Scientist: The target is a DUF2577 domain-containing protein from Betaproteobacteria, possibly just one domain of it.

Target sequence: MESFKLSGQEGLIGTTIQIVIDKEAWLTRNKFEISSDFVGFIPKDALGARGKADEDKYPARGVPVDFDYGIVQSKCDIATRSSGVMRPRDNSGMSKFLKYSNAKIGDVVCITKTGERSFKIALVRR

Starting nanobody, numbered sequentially: QVQLQESGGGLVQAGGSLRLSCAASGSTSGIFAMGWYRQAPGKQRELVAHSFSDGYINYADSVKGRFTISRDNAKNTVYLQMNSLKPEDTAVYYCNAQARDRSRKIGDYWGQGTQVTVSS

The predicted pose of the binder on its target:
Amino acid sequence: MESFKLSGQEGLIGTTIQIVIDKEAWLTRNKFEISSDFVGFIPKDALGARGKADEDKYPARGVPVDFDYGIVQSKCDIATRSSGVMRPRDNSGMSKFLKYSNAKIGDVVCITKTGERSFKIALVRR
Amino acid sequence: QVQLQESGGGLVQAGGSLRLSCAASGSTSGIFAMGWYRQAPGKQRELVAHSFSDGYINYADSVKGRFTISRDNAKNTVYLQMNSLKPEDTAVYYCNAQARDRSRKIGDYWGQGTQVTVSS
């Protein structure tokens, strides 16, 4: 359990969540997803609808947050399914991150909350 | 396991400076981030600064321009230079390391803390 949390919980600045890359589709599509279990980690107003079917639960767009991938920075809202599954809306930043880091199955995407509306994304090798 | 040892805390007058050090020992090869947190009595622990192995550095808004984090990767040591200290900086300062171990688990490792007291 502690292996999935690198710092304190409850949305405090400095908290890190862990996302294990365990799906080949994420690598072929150069995308990762954030489990609905972590919806409390994200500012509520950042959650926007992933598609039109999700607009019953989320506005069409949320208020953007900042993502620092290291090699690229991105400002976007969170594309959210009605189920609560999330991803950063900017596919370009996420794709560059996964490609440049040469992500593989078993690697961990660590997302650290660095401010109220800012996040650092790092890949930690298997 | 990673063990962290802080040093450099103490009593200082407002406007003064202190330099904290944190040395990591043990299974240090998996460390990808080191940083400093602080906790004043009755308050939640808060991030002060992070230093990631890729060179990314983040500061809490309250310390930007006054505090500088630096890192000596060869010694697995992180430093916090604290300038223009204010009474509100009074807290126990904790070193943190984020590391992936040989069992492929990622953990947080914490030092015991060092007291910083800033008198007016």

Colleague: All structures and effects here come from comparing computed models, not from measurement.

Scientist: The first mutant changes the nanobody's Asn58 to Asp. In CDR2, Asn58 rests against the target's Thr114 and hydrogen-bonds to its backbone. Does this improve, impair or maintain binding?

Colleague: It likely impairs it severely, and no reliable complex emerges. Aspartate adds a charge and cannot donate a hydrogen bond as the amide can, which may be the problem.

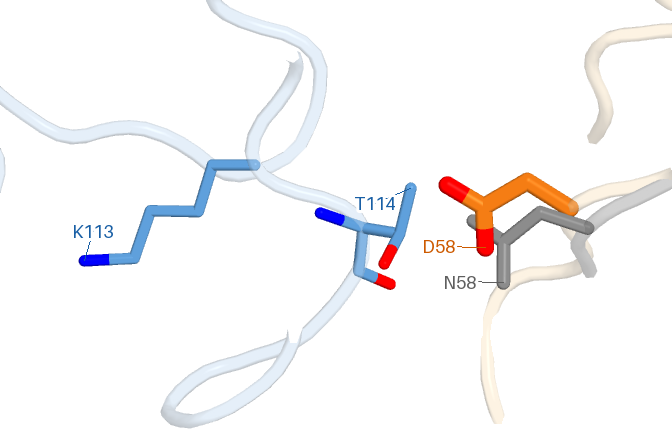
Asn58 to Asp, overlaid on the earlier pose near target Lys113 and Thr114, with the old side chain gray, the new one orange and target residues blue. Here and below, any dashes link polar atoms that lie close in one sampled model; the text counts only contacts that most of the models share.

Scientist: Take Arg104 to Tyr with Ile106 to Val, in CDR3. Arg104 touches the target's similarly charged Arg126 and bonds to its backbone; Ile106 contacts target Leu6, Gln18, Val108 and Val124. Would this outcompete the starting design?

Colleague: Plausibly not; they look evenly matched, so neither edit stays. Tyr104 still touches Arg126, without the repulsion or the hydrogen bond. Val106 gives up Leu6 but gains the target's Cys110 and a backbone bond to Gln18. Gains and losses may cancel.

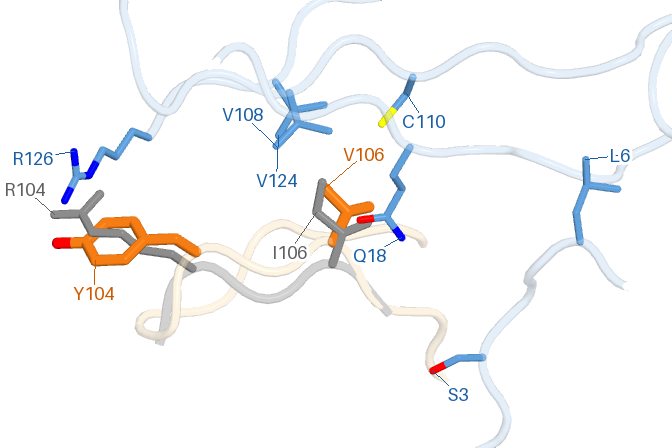
Arg104 to Tyr and Ile106 to Val, with target Leu6, Gln18, Val108, Cys110, Val124 and Arg126.

Scientist: What about Arg104 to Gly with Tyr56 to Phe? CDR2's Tyr56 lies against target Asp68 and Lys120. Is affinity gained or lost?

Colleague: It gains predicted affinity and becomes the current lead. Phe56 keeps both neighbors and adds target Thr114, while Gly104 makes no lasting contact. Dropping the hydroxyl or the positive charge beside Arg126 could help, but their contributions can't be separated.

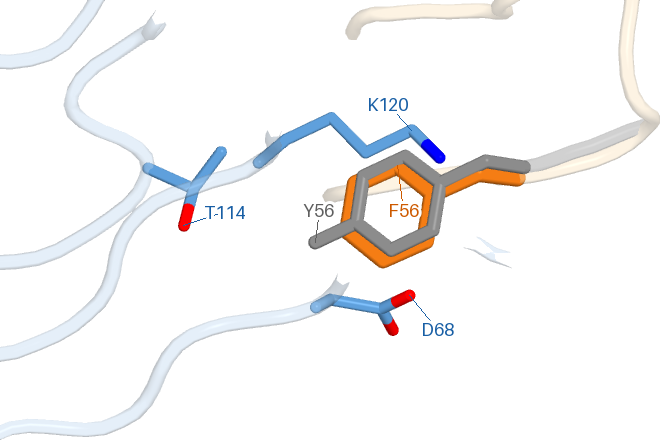
Tyr56 to Phe, with target Asp68, Thr114 and Lys120.

Scientist: Suppose the current lead acquires Asn58 to Gly and Arg100 to Phe. Asn58 holds target Thr114, while CDR3's Arg100 lies along target Val124, Arg125 and Arg126, bonding to the backbones of Gly106 and Arg125. Which way would binding move?

Colleague: Sharply downward, most likely, with no dependable placement. Losing the Asn58 amide again is a reasonable suspect, though the bulky Phe100 could contribute.

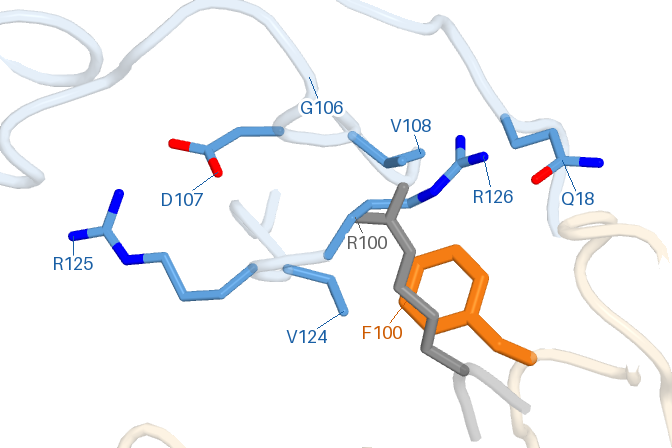
Arg100 to Phe, with target Gly106, Val108, Val124, Arg125 and Arg126.

Scientist: And Arg100 to Val alone, replacing those same arginine contacts? Estimate the effect.

Colleague: It likely improves binding, and this is now the current lead. Val100 gives up the hydrogen bonds and settles against target Val108 and Val124, a greasy patch that seems to prefer a hydrocarbon side chain. The nanobody's Gln98 also gains a bond to the backbone of target Gly14.

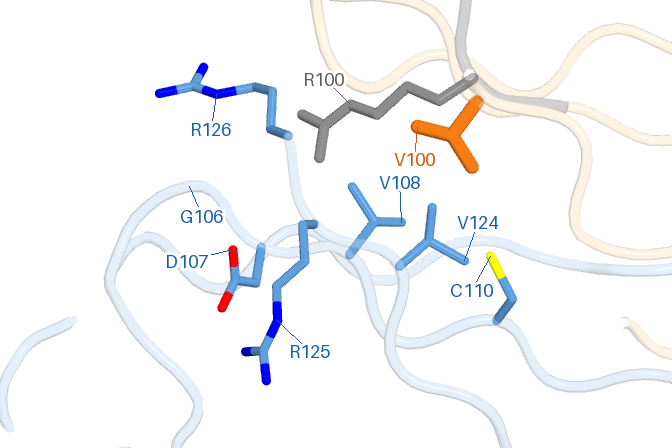
Arg100 to Val, with target Val108, Cys110, Val124 and Arg126.

Scientist: In CDR1, Phe32 covers target Thr16, Cys110 and Val124. Would Phe32 to Ile outcompete the current lead?

Colleague: No, plausibly it would lose by a wide margin. Ile32 retains only Val124. In this setting, the smaller side chain seems to leave part of the patch uncovered.

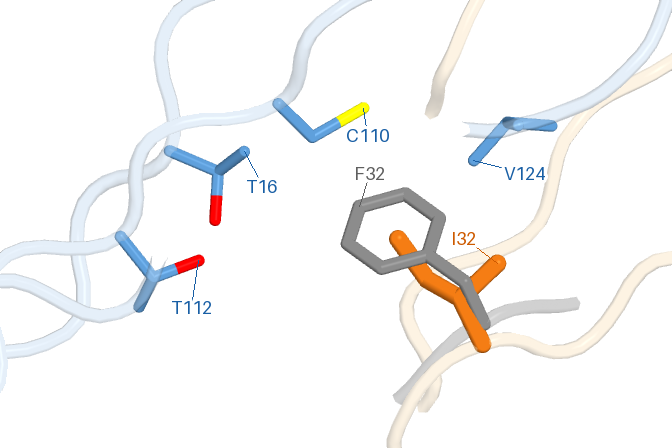
Phe32 to Ile, with target Thr16, Cys110, Thr112 and Val124.

Scientist: CDR3's Asp108 only grazes target Leu6. Does Asp108 to Leu gain or lose affinity?

Colleague: It is predicted to lose a great deal. Leu108 finds no stable partner, the nanobody's Phe32 loses target Thr16, and its Gln98 loses the bond to Gly14. So faint an original contact hardly explains this; aspartate may help shape the loop.

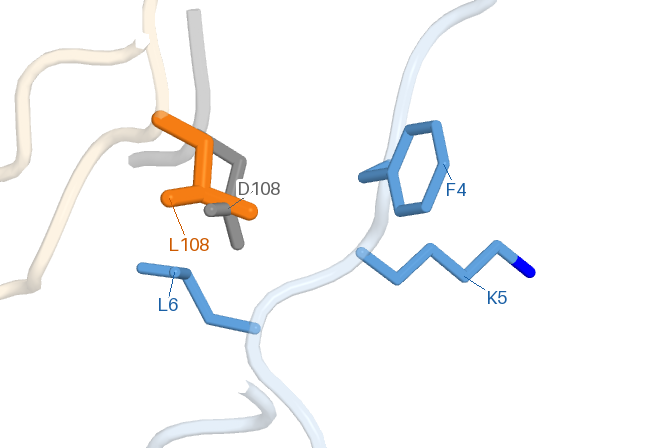
Asp108 to Leu, with target Phe4, Lys5 and Leu6.

Scientist: Imagine Phe32 to Val with Gln98 to Glu. Phe32 covers that same patch, and CDR3's Gln98 hydrogen-bonds to target Thr16 and the Gly14 backbone. Where does binding go?

Colleague: Far downward, most likely, and the docking becomes uncertain. Glutamate loses the amide's donor group and brings a charge against the target strand, while valine offers less surface. Either could matter.

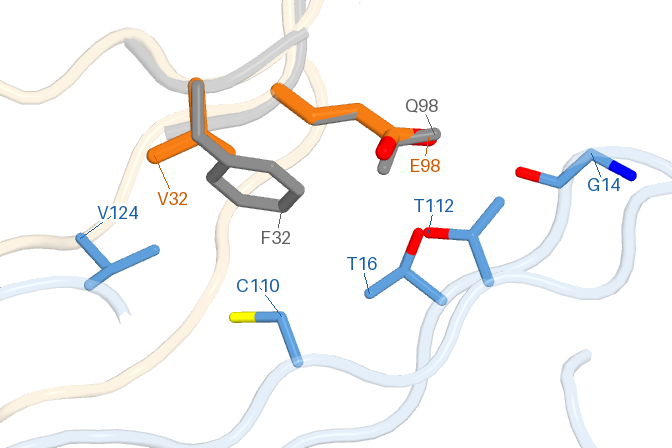
Phe32 to Val and Gln98 to Glu, overlaid on the earlier pose near target Gly14, Thr16, Cys110 and Val124.

Scientist: CDR2's Phe52 leans on target Thr112 and Lys120. Does Phe52 to Asn improve, impair or maintain binding?

Colleague: It likely impairs it badly, leaving no trustworthy arrangement. A ring can cover threonine's methyl group and lysine's hydrocarbon stem, which a short polar amide probably cannot.

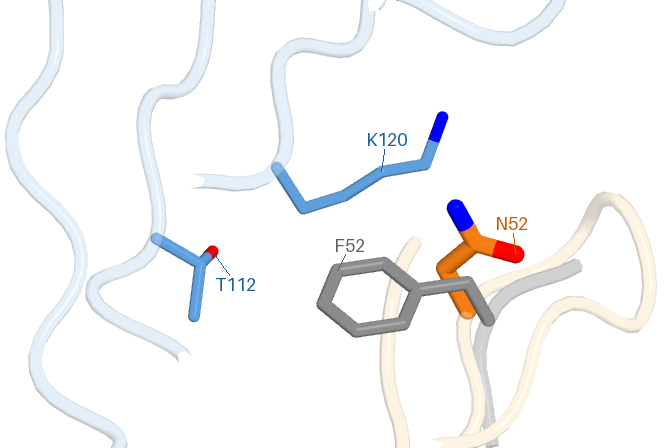
Phe52 to Asn, overlaid on the earlier pose near target Thr112 and Lys120.

Scientist: Consider Phe32 to Gly with Arg102 to Gly. Phe32 spans target Thr16, Cys110 and Val124, while CDR3's Arg102 just brushes target Arg126. Would this beat the current lead?

Colleague: No, plausibly it would fall far behind, with no settled binding mode. Stripping position 32 probably leaves a gap, and the glycines may also loosen both loops.

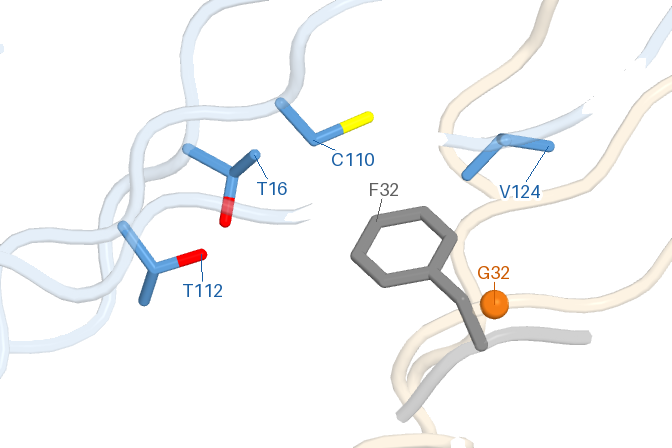
Phe32 to Gly, with target Thr16, Cys110, Thr112 and Val124.

Scientist: Ala33, in CDR1, has no consistent contact with the target. What does Ala33 to Val do to affinity?

Colleague: It brings a large predicted gain, giving us a new current lead. Val33 has no consistent contact either. The nanobody's Asp108 gains a bond to the backbone of target Leu6, but other contacts disappear, so the contacts don't explain the gain. Valine might brace the neighboring binding residues.

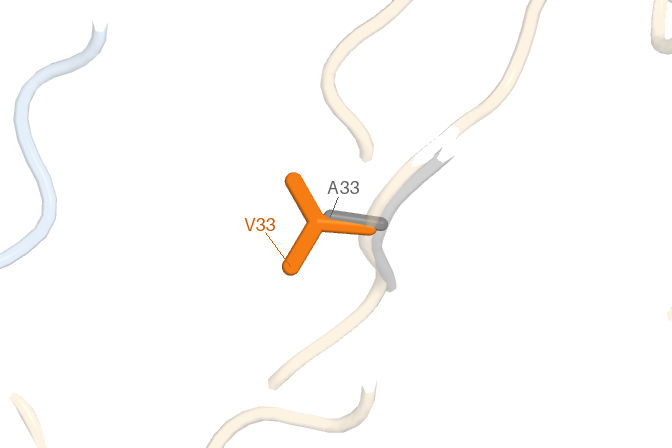
Ala33 to Val, with no target residue near enough to be drawn.

Scientist: Suppose that lead acquires Phe32 to Val and Val100 to Leu. Phe32 still meets target Thr16, Cys110 and Val124, and Val100 meets Val108 and Val124. Which direction?

Colleague: Upward, most likely, and both edits enter the current lead. Val32 touches only Cys110, while Leu100 spans Val108, Cys110 and Val124. The nanobody's Tyr37, Gln98 and Asp101 gain hydrogen bonds to target Gly14, Thr16 and Arg126, respectively. The longer leucine may fill space the ring vacates. Val32 appeared earlier in a much weaker prediction, so its surroundings seem to matter.

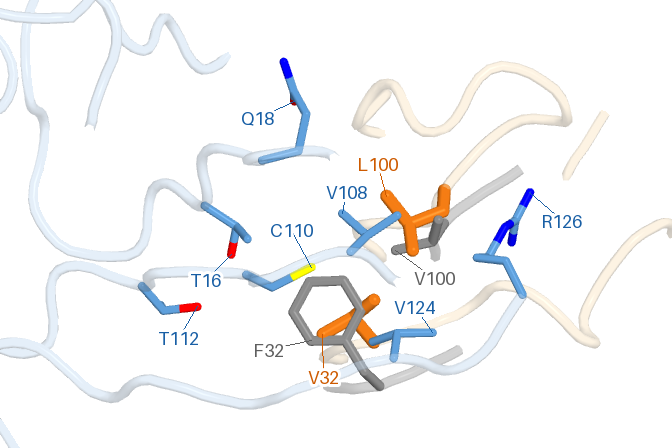
Phe32 to Val and Val100 to Leu, with target Thr16, Val108, Cys110 and Val124.

Scientist: CDR3's Lys105 skims target Gln18. Estimate the effect of Lys105 to Arg.

Colleague: It likely impairs binding, so lysine stays. Arginine makes the same marginal contact, and the nanobody's Gln98 slips off target Leu6. The cause is unclear, though the broader side chain may shift the loop.

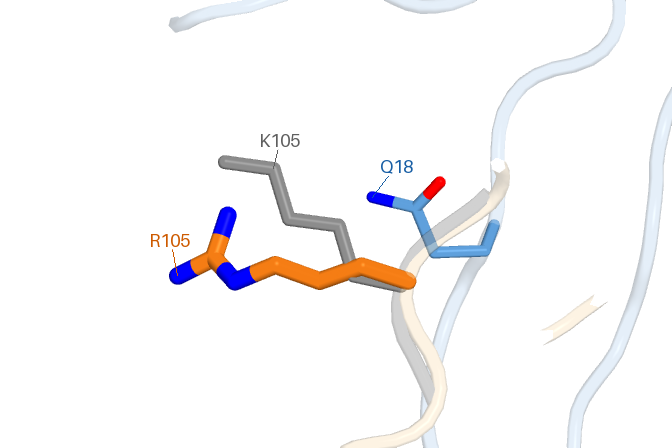
Lys105 to Arg, with target Gln18.

Scientist: Now Val32 to Asn with His50 to Asn. Val32 touches target Cys110, and CDR2's His50 touches target Thr114. Would this outcompete the current lead?

Colleague: No, plausibly it would lose heavily, with no credible complex. A polar group by the hydrophobic patch could be costly, as could losing the histidine ring.

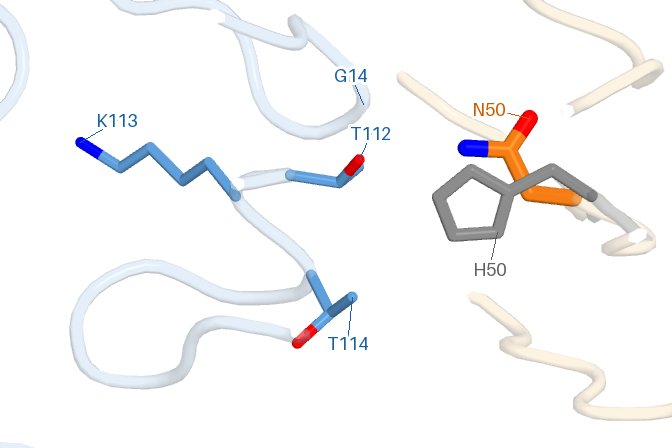
His50 to Asn, with target Gly14, Thr112, Lys113 and Thr114.

Scientist: At those same contacts, do Val32 to Ala and His50 to Lys gain or lose affinity?

Colleague: The pair loses much of its predicted affinity, and again the placement is unreliable. Alanine may be too small, and lysine may bury a charge. His50 never changes alone, so its role stays uncertain.

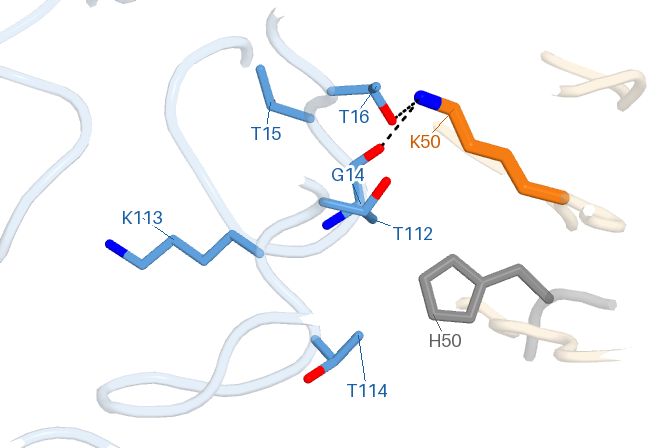
His50 to Lys, with target Gly14, Thr16, Thr112 and Thr114.

Scientist: The current lead's Val33 lightly brushes target Thr16. With Val33 to Ile, which way would binding move?

Colleague: Downward, most likely, so valine stays. Ile33 faintly touches target Thr16 and Thr112. The nanobody's Val32 shifts from Cys110 to Val124, and its Tyr37 and Gln98 lose target Leu6. Valine may fill a space that alanine underfills and isoleucine crowds.

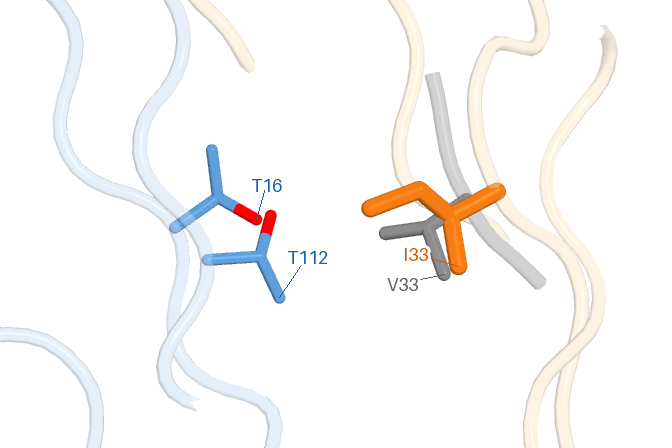
Val33 to Ile, with target Thr16 and Thr112.

Scientist: Which design comes out best overall?

Colleague: The one carrying Phe32 to Val, Ala33 to Val, Tyr56 to Phe, Val100 in place of Arg100 and then changed to Leu, and Arg104 to Gly. It is predicted to bind far better than the start, with a confidently modelled interface.

Final sequence: QVQLQESGGGLVQAGGSLRLSCAASGSTSGIVVMGWYRQAPGKQRELVAHSFSDGFINYADSVKGRFTISRDNAKNTVYLQMNSLKPEDTAVYYCNAQALDRSGKIGDYWGQGTQVTVSS

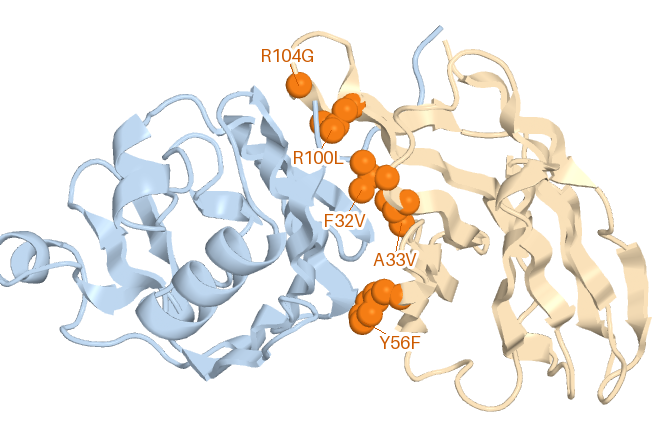
The final complex, with the target pale blue, the nanobody pale orange and side chains that differ from the start as orange spheres.

Scientist: So what does this target want from a binder?

Colleague: The predictions favor hydrophobic cover over target Val108, Cys110 and Val124, supplied by the nanobody's Leu100 and Val32, with Val33 alongside. Positions 32 and 100 are best chosen together. Around target Thr112 and Lys120, they favor the Phe52 ring, with Phe56 and a salt bridge from Asp54 also engaging the lysine.

They favor neutral amides on the target's strands: Asn58 at Thr114, and Gln98 at Gly14 and Thr16. His50 is worth retaining. The nanobody's Asp108 and framework Tyr37, Arg45 and Trp110 hold the target's Phe4 to Leu6 stretch.

They argue against making those amides acidic, replacing Phe52 with a small polar residue, swapping Asp108 for leucine, or enlarging Val33 or Lys105. Tiny or polar residues at 32 and arginine at 104 also look unpromising, though that evidence comes only from paired edits.